User: The target is a MADS-box domain-containing protein from Euphyllophyta, possibly just one domain of it, and the binder is a nanobody.

Target sequence: MRGHSGTYASGTMVRRKIKIKRIENATTRQVTFSKRRGGLIKKAHDLSVLCDADVAVIIFSSKGKLFHFANPRI

Starting nanobody: QVQLVESGGGLVQAGDSLTLSCAASGRTSSVDVYGWFRQHPGKEREFVASIIVSNGSTYYADSVKGRFTISRDDVKNMVYLQMNSLKPEDTAVYYCAAYILRRGTSAGDAYSYWGQGTQVTVSS

Co-folded model of the target and the binder:
């Protein structure tokens, strides 16, 4: 029972390989884009600071909006 | 504060080449990134190509790599999209975009400016 616990399987216990494919629901896709974009930008910043790395990230949304991080600035 | 005017669109045959031009005016010295986007009938706008002004780096959508080339003429404030080996799937309205990154930060969204678009139609 515990070994198949959905509570842990959905979060921690069972490591399901997440398929990377296009999210078809437009609202879900937009929410996921915003969340994952924020995480990516944070990791880029952290990498540049922690490791003294030159990092640049440019992200275009499906509507053509540009989000970026760059150290040094581009 | 940046005005963009696309030109060079038209009707061509599959396999043909076409050059799109984008004339930039206004605060062009502040532009950090230029890009081309396209919009197929009934679909969202999609990224085609971009160029970073400071170092000339270029990036392309997979669907156009090897066929399309973005370039700039800094003196004339022109951005070009050379389109070779055109396919019917390339039929779209093409938009030029300019981006000014926010100053004072290493990150953020950019101010964006868009042209009116130019139609490219590729018949089979």

Where do they meet?

Expert: Mainly along the target's strands, from Ile58 to Asn71, and the tail that follows. Numbering runs sequentially along each chain, without antibody conventions. Every structure and outcome here is a model's prediction, and none is measured.

User: Call the best design so far the template, beginning with this nanobody. Would changing it with Ser50Ala and Leu101Phe let it outcompete the original?

Expert: Plausibly not; they are predicted to be evenly matched. In CDR2, Ala50 rests against target Phe60 as serine does, suggesting the hydroxyl is dispensable. In CDR3, Phe101 keeps leucine's contacts with target His68 and Ile74 and adds Leu66. The pair brings no net gain, so the template stays.

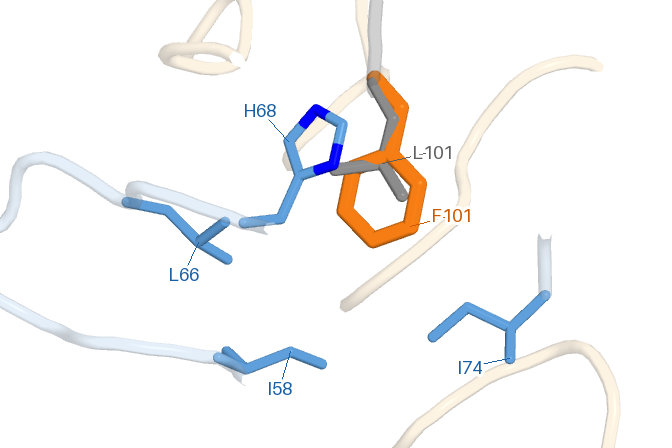
Leu101Phe near target Ile58, Leu66, His68 and Ile74, with the old side chain gray, the new one orange and target residues blue. Each close-up shows one of several predicted models, with close polar atoms joined by dashes; some don't hold up in repeat predictions, and the text doesn't count them.

User: How does a variant with Asp32Glu, Gly104Val and Asp109Glu rank against the template?

Expert: The template is predicted to bind more strongly. Its Asp109 forms a salt bridge with target Lys65 and lies against Phe67, while Asp32 in CDR1 only grazes Ile74 and Gly104 has no stable contact. The variant cannot be placed reliably, and since glutamate preserves both charges, the contacts offer no clear explanation.

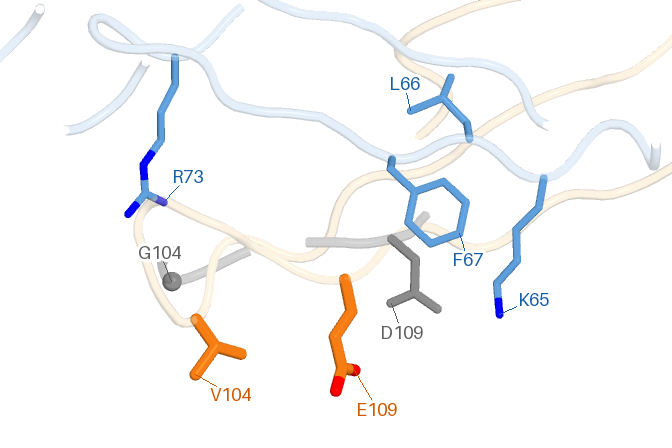
Asp109Glu and Gly104Val laid onto the template's pose, near target Lys65, Leu66, Phe67 and Arg73.

User: Is weaker binding predicted with Tyr99Val and Gly108His?

Expert: Yes, far weaker binding is predicted, with no dependable pose. Binder Tyr99 lies against target Phe60 and Leu66 and hydrogen-bonds to the Gly64 backbone; valine lacks both its reach and its hydroxyl. Binder Gly108 pairs backbone to backbone with target His68, where a side chain might intrude. Either change could be responsible.

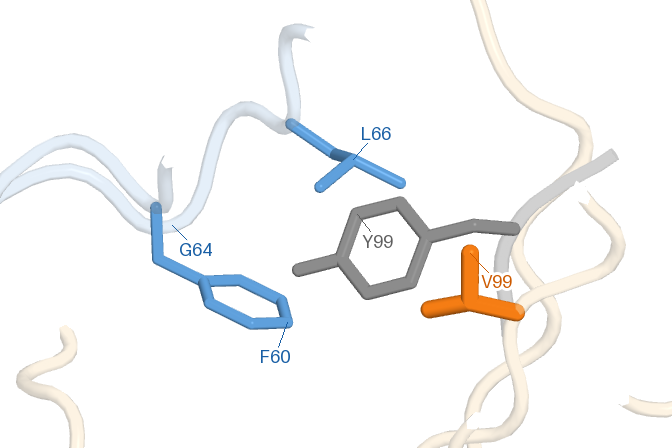
Tyr99Val near target Phe60, Gly64 and Leu66.

User: Good or bad for binding: Tyr99Leu, Ser106Leu and Ala110Lys?

Expert: Very bad, by prediction, and no convincing complex emerges. Leucine keeps position 99 hydrophobic but drops the ring and hydroxyl. In the template, Ser106 touches target Phe69 and bonds through its backbone to His68 and Ala70. Ala110 sits against target Leu66 and pairs with its backbone, so lysine may fit poorly there. The three effects cannot be separated.

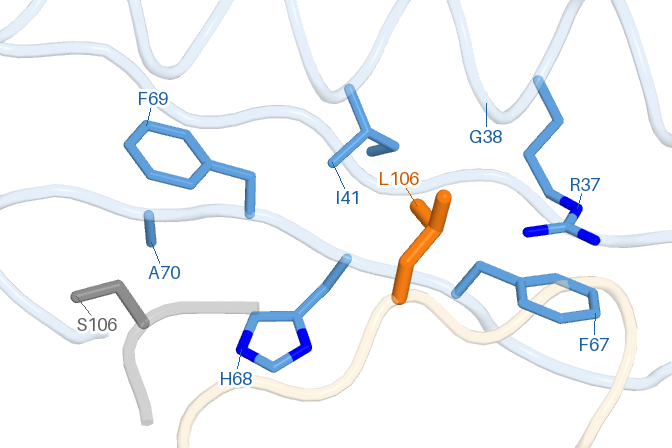
Ser106Leu laid onto the template's pose, near target Arg37, Gly38, Ile41, Phe67, His68, Phe69 and Ala70.

User: Would a variant with Ser50Ala and Leu101Pro outcompete the template?

Expert: No, it is predicted to lose, and its placement is uncertain. Ala50 also appears in the evenly matched first step, which points toward Pro101. Proline probably covers target His68 and Ile74 less well than leucine, and its constrained backbone may distort CDR3.

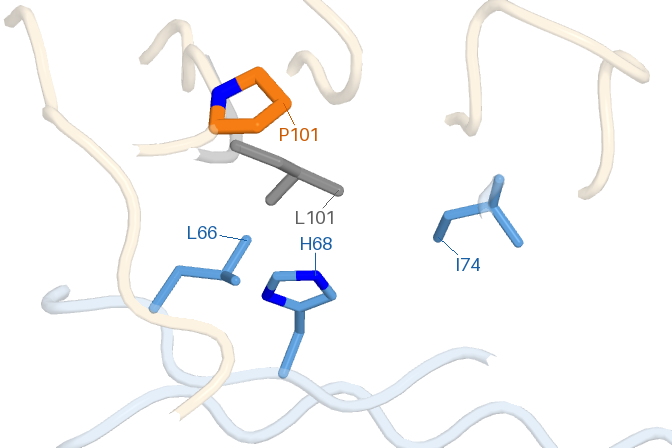
Leu101Pro laid onto the template's pose, near target Leu66, His68 and Ile74.

User: Rank Tyr99Thr, Arg103Gln and Ala107Lys, made together, against the template.

Expert: The template is far stronger in the predictions, and the variant finds no settled position. Threonine has a hydroxyl but is probably too short to replace Tyr99's bond to target Gly64. Binder Arg103 only brushes target Arg73, whereas Ala107 contacts Phe69, so lysine there brings charge to an aromatic surface. The blame may be shared.

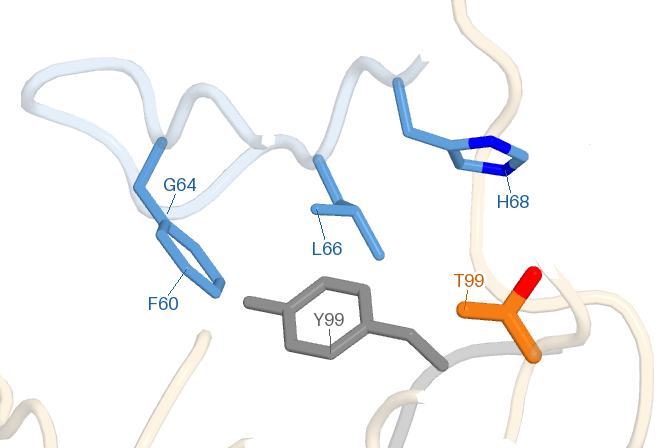
Tyr99Thr near target Phe60, Gly64, Leu66 and His68.

User: Is a variant with Ser50Arg and Ser54Arg expected to bind less well?

Expert: Yes, much weaker binding is expected, without a trustworthy pose. Both sit in CDR2, where Ser50 touches target Phe60 and Ser54 just reaches Ile74. Crowding at position 50 is a plausible cause, since serine lies beside a ring that binder Phe37, Phe47 and Tyr99 also contact, but neither arginine is tested alone.

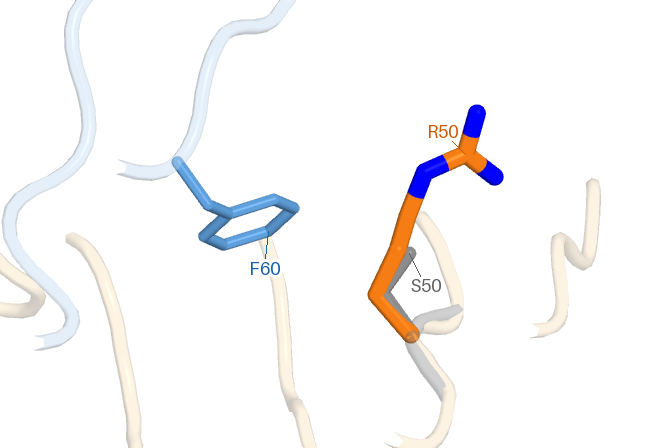
Ser50Arg laid onto the template's pose, beside target Phe60.

User: Are Val33Ala and Tyr99Gly good or bad for binding?

Expert: Very bad, according to the model, which cannot position the variant with confidence. Binder Val33, in CDR1, and Tyr99 both cover target Leu66. Shrinking them together probably leaves a hollow over that hydrophobic patch, and glycine cannot supply tyrosine's side-chain bond to target Gly64.

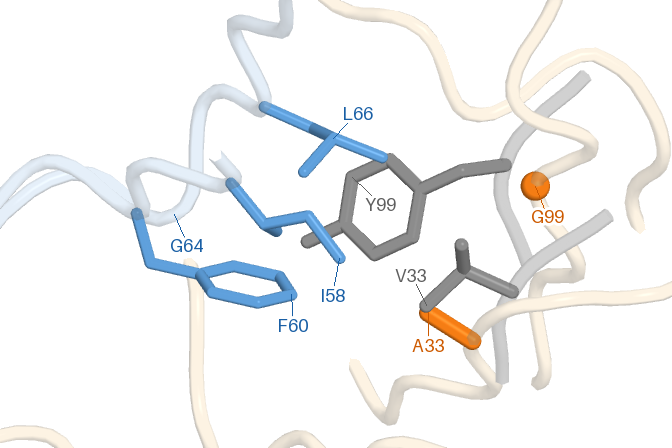
Tyr99Gly and Val33Ala near target Ile58, Phe60, Gly64 and Leu66.

User: Would Tyr99Leu with Gly108Leu outcompete the template?

Expert: No, it is predicted to lose heavily, with no reliable binding mode. The ring over target Phe60 and Leu66 is gone, and leucine adds bulk where Gly108 meets the backbone of target His68. Hydrophobicity alone seems insufficient, though either position could cause the loss.

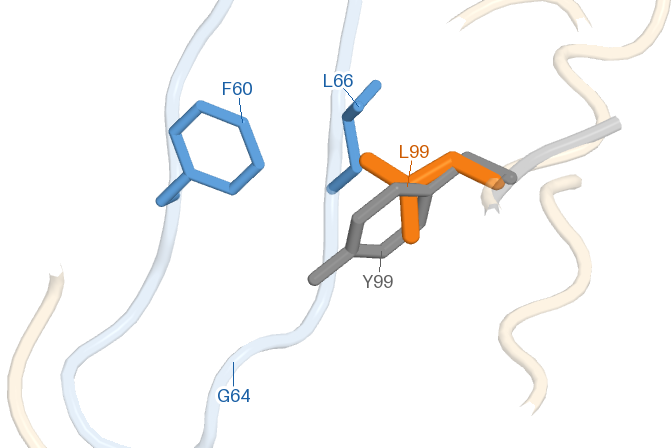
Tyr99Leu laid onto the template's pose, near target Phe60, Gly64 and Leu66.

User: Which is predicted to bind more strongly, the template or a variant with Leu101His and Ala107Asp?

Expert: The template, by a wide predicted margin; the variant's pose is unresolved. Binder Leu101 contacts target His68 and Ile74, and Ala107 contacts Phe69. Both replacements are more polar, and burying polar groups without partners is costly, which may explain the result.

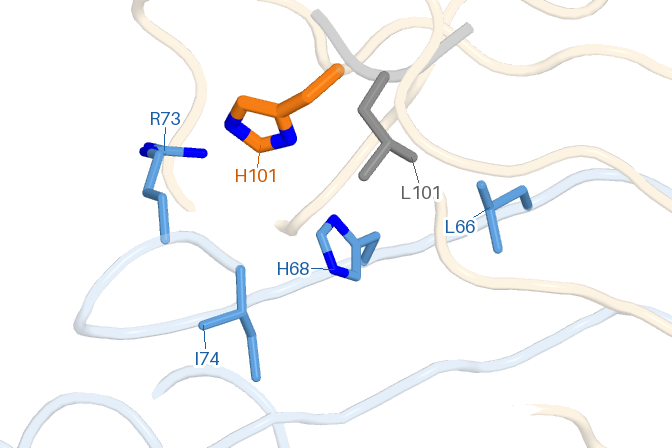
Leu101His near target Leu66, His68, Arg73 and Ile74.

User: Is weaker binding expected from Leu101Phe with Asp109Gly?

Expert: No, better binding is predicted, and this becomes the template. Phe101 again adds target Leu66 to His68 and Ile74. Gly109 gives up the Lys65 salt bridge and only skims Leu66, Phe67 and His68. Three other links disappear: binder Glu44 to target Ser62, Ser106 to Ala70, and Ala107 to Phe69. The larger ring may help, but it brings no gain alongside Ala50, so the contacts do not fully explain this. The salt bridge appears dispensable.

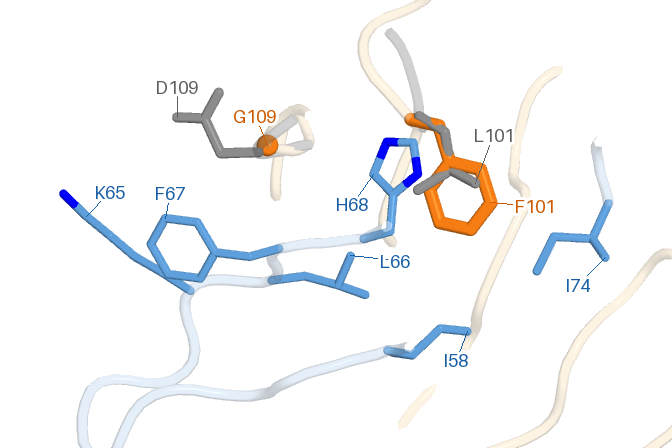
Leu101Phe and Asp109Gly near target Ile58, Lys65, Leu66, Phe67, His68 and Ile74.

User: Good or bad on this template: Ile52Ala, Phe101Leu and Ala110Ser?

Expert: Predicted to be very bad, with no credible pose. Alanine shortens the CDR2 side chain touching target Ile58, leucine removes the ring reaching Leu66, and serine adds polarity beside that same Leu66. The starting design holds its pose with Leu101, so the combined loss of nonpolar cover is a likelier cause than that reversal alone.

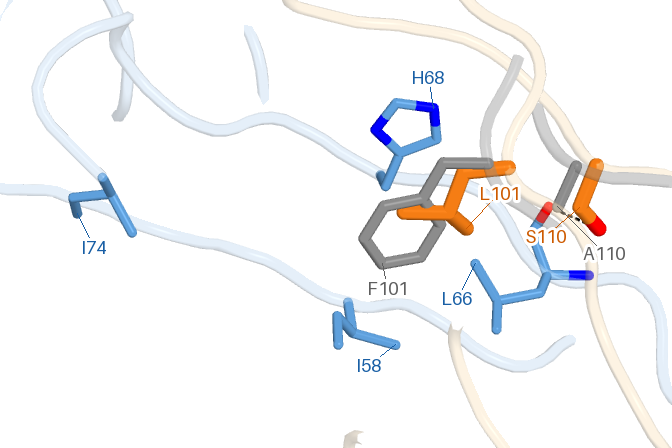
Phe101Leu and Ala110Ser near target Ile58, Leu66, His68 and Ile74.

User: Would Tyr99Phe with Arg102Glu outcompete the template?

Expert: No, it is predicted to lose. Phe99 still covers target Phe60 and Leu66 but loses the hydrogen bond and contact with Gly64. Binder Phe37 also leaves Gly64, while Glu44 regains its bond to target Ser62. Position 102 only grazes target His68, before and after. The missing hydroxyl is a plausible cause, though the charge reversal may contribute.

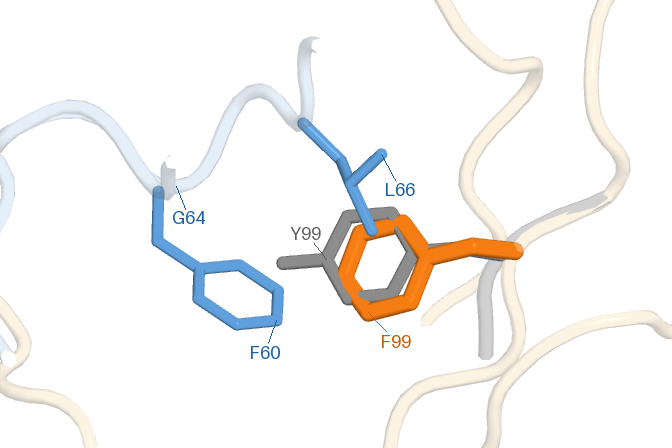
Tyr99Phe near target Phe60, Gly64 and Leu66.

User: How do Ser50Asn and Ser54Gly together rank against the template?

Expert: The template is predicted to bind far more strongly, and the variant has no well-defined placement. Binder Ser54 hardly reaches target Ile74, but Ser50 sits against Phe60. With alanine tolerated at 50, and variants carrying arginine or asparagine faring badly, space there looks tight. Glycine could also loosen CDR2.

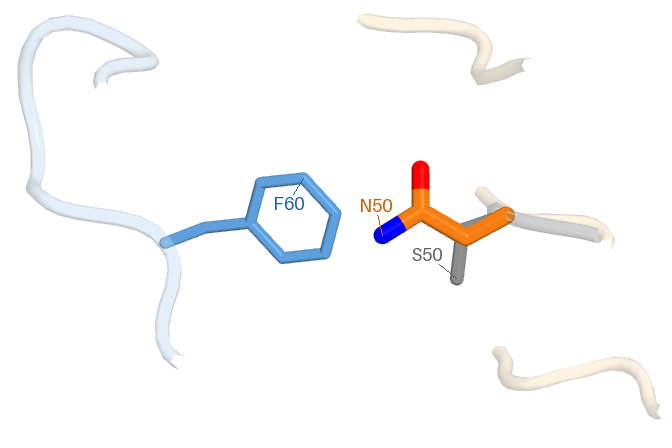
Ser50Asn laid onto the template's pose, beside target Phe60.

User: Are Arg102Lys, Gly104Asp and Gly109Glu expected to weaken binding?

Expert: No, stronger binding is expected, and all three enter the template. Lys102 gains a backbone hydrogen bond to target His68, and Glu109 lies against Lys65 and Phe67. Asp104, like glycine, only brushes target Arg73, though its charge may suit that neighbor.

Elsewhere, Phe101 reaches target Ile58 as binder Ile52 leaves it, Ser106 and Ala107 recover their links to Ala70 and Phe69, and Gly108 loses one of its bonds to His68. CDR3 appears to settle differently, and no single change can take the credit.

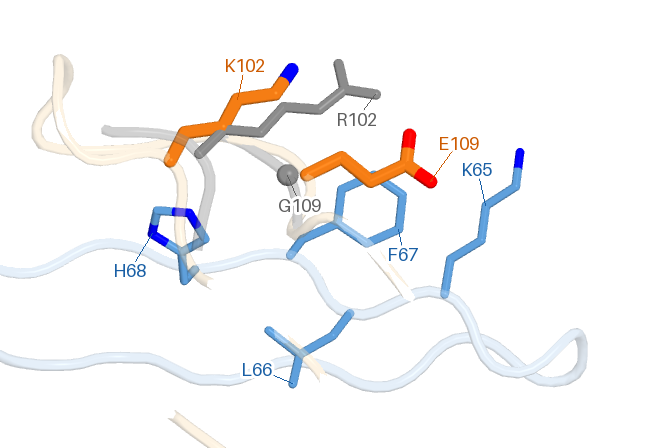
Gly109Glu and Arg102Lys near target Lys65, Leu66, Phe67 and His68.

User: Good or bad for binding: Ser106Leu with Tyr111Ser?

Expert: Good, by prediction, and both are carried forward. Leu106 keeps serine's contact with target Phe69 and backbone bond to Ala70, and extends to Asn71 and Arg73. Position 111 has no lasting target contact either way, and Glu109 loses touch with target Lys65. Leucine's wider coverage is the natural explanation, although Ser111 could act indirectly. It also suggests that the earlier Leu106 variant suffers from its accompanying changes.

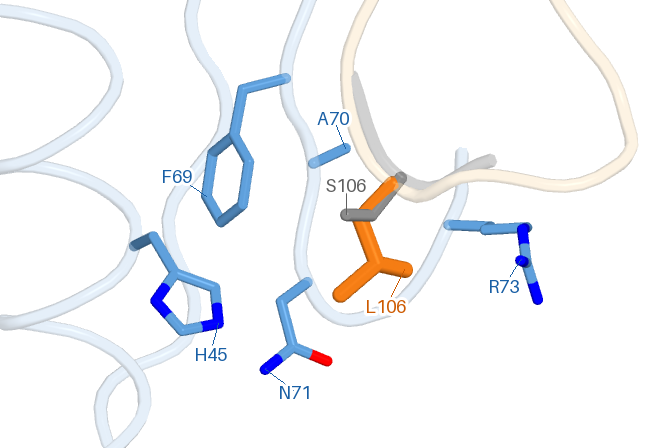
Ser106Leu near target His45, Phe69, Ala70, Asn71 and Arg73.

User: Would Ser54Arg with Tyr99Phe outcompete the template?

Expert: No, it is predicted to lose. In this template Ser54 hydrogen-bonds to the backbone of target Ile74, whereas arginine merely rests against that residue. Phe99 again keeps target Phe60 and Leu66 but drops the Gly64 bond. Either lost bond could matter, though both Phe99 variants falling behind supports a role for tyrosine's hydroxyl.

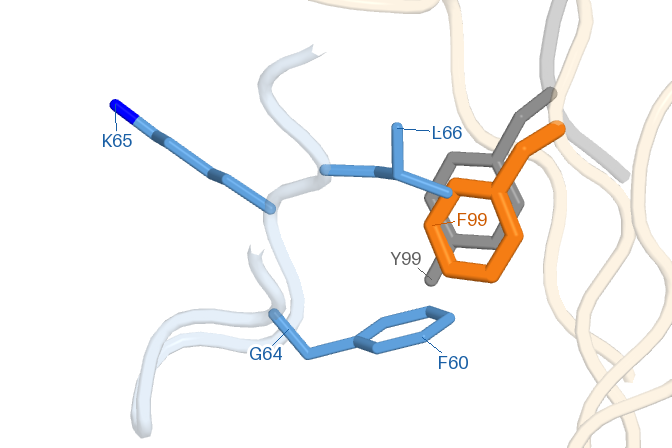
Tyr99Phe near target Phe60, Gly64, Lys65 and Leu66.

User: Which design is best overall?

Expert: The template carrying Leu101Phe, Arg102Lys, Gly104Asp, Ser106Leu, Asp109Glu and Tyr111Ser, all in CDR3. It is predicted to bind far better than the start, with moderate confidence in its interface.

Final nanobody: QVQLVESGGGLVQAGDSLTLSCAASGRTSSVDVYGWFRQHPGKEREFVASIIVSNGSTYYADSVKGRFTISRDDVKNMVYLQMNSLKPEDTAVYYCAAYIFKRDTLAGEASSYWGQGTQVTVSS

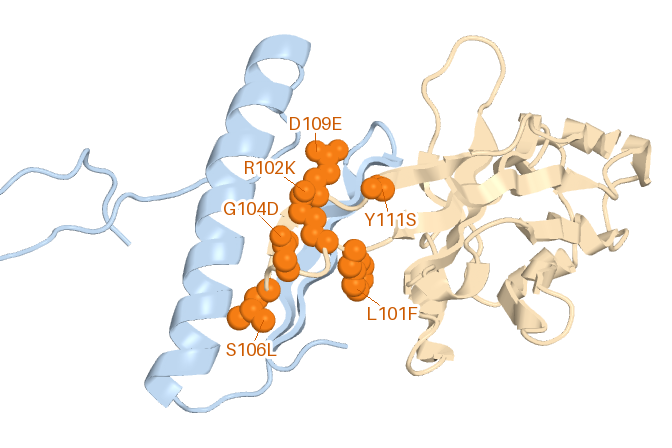
The final complex, with the target pale blue, the binder pale orange and side chains that differ from the start shown as orange spheres.

User: What does this target want from a binder?

Expert: The predictions favor nonpolar cover over target Phe60 and Leu66, anchored by hydrogen bonds to the target's backbone. Binder Tyr99 supplies both, and every variant replacing it falls behind, though always with other changes present. Val33 and the framework residues Phe37, Phe47 and Trp114 surround that patch.

The favored design has an aromatic ring at binder position 101, spanning target Ile58, Leu66, His68 and Ile74, and leucine at 106 against Phe69. Small Ala107, Gly108 and Ala110 lie along the target's strand, the latter two pairing with its backbone. Position 50 seems to need serine or alanine, and Ser54 offers a bond to target Ile74. Position 109 is more forgiving and needs no salt bridge.

The predictions argue against losing Tyr99's ring or hydroxyl, enlarging 50 or 108, putting proline or histidine at 101, and adding charge at 107 or 110. Since all these changes come in combinations, each individual preference remains an inference.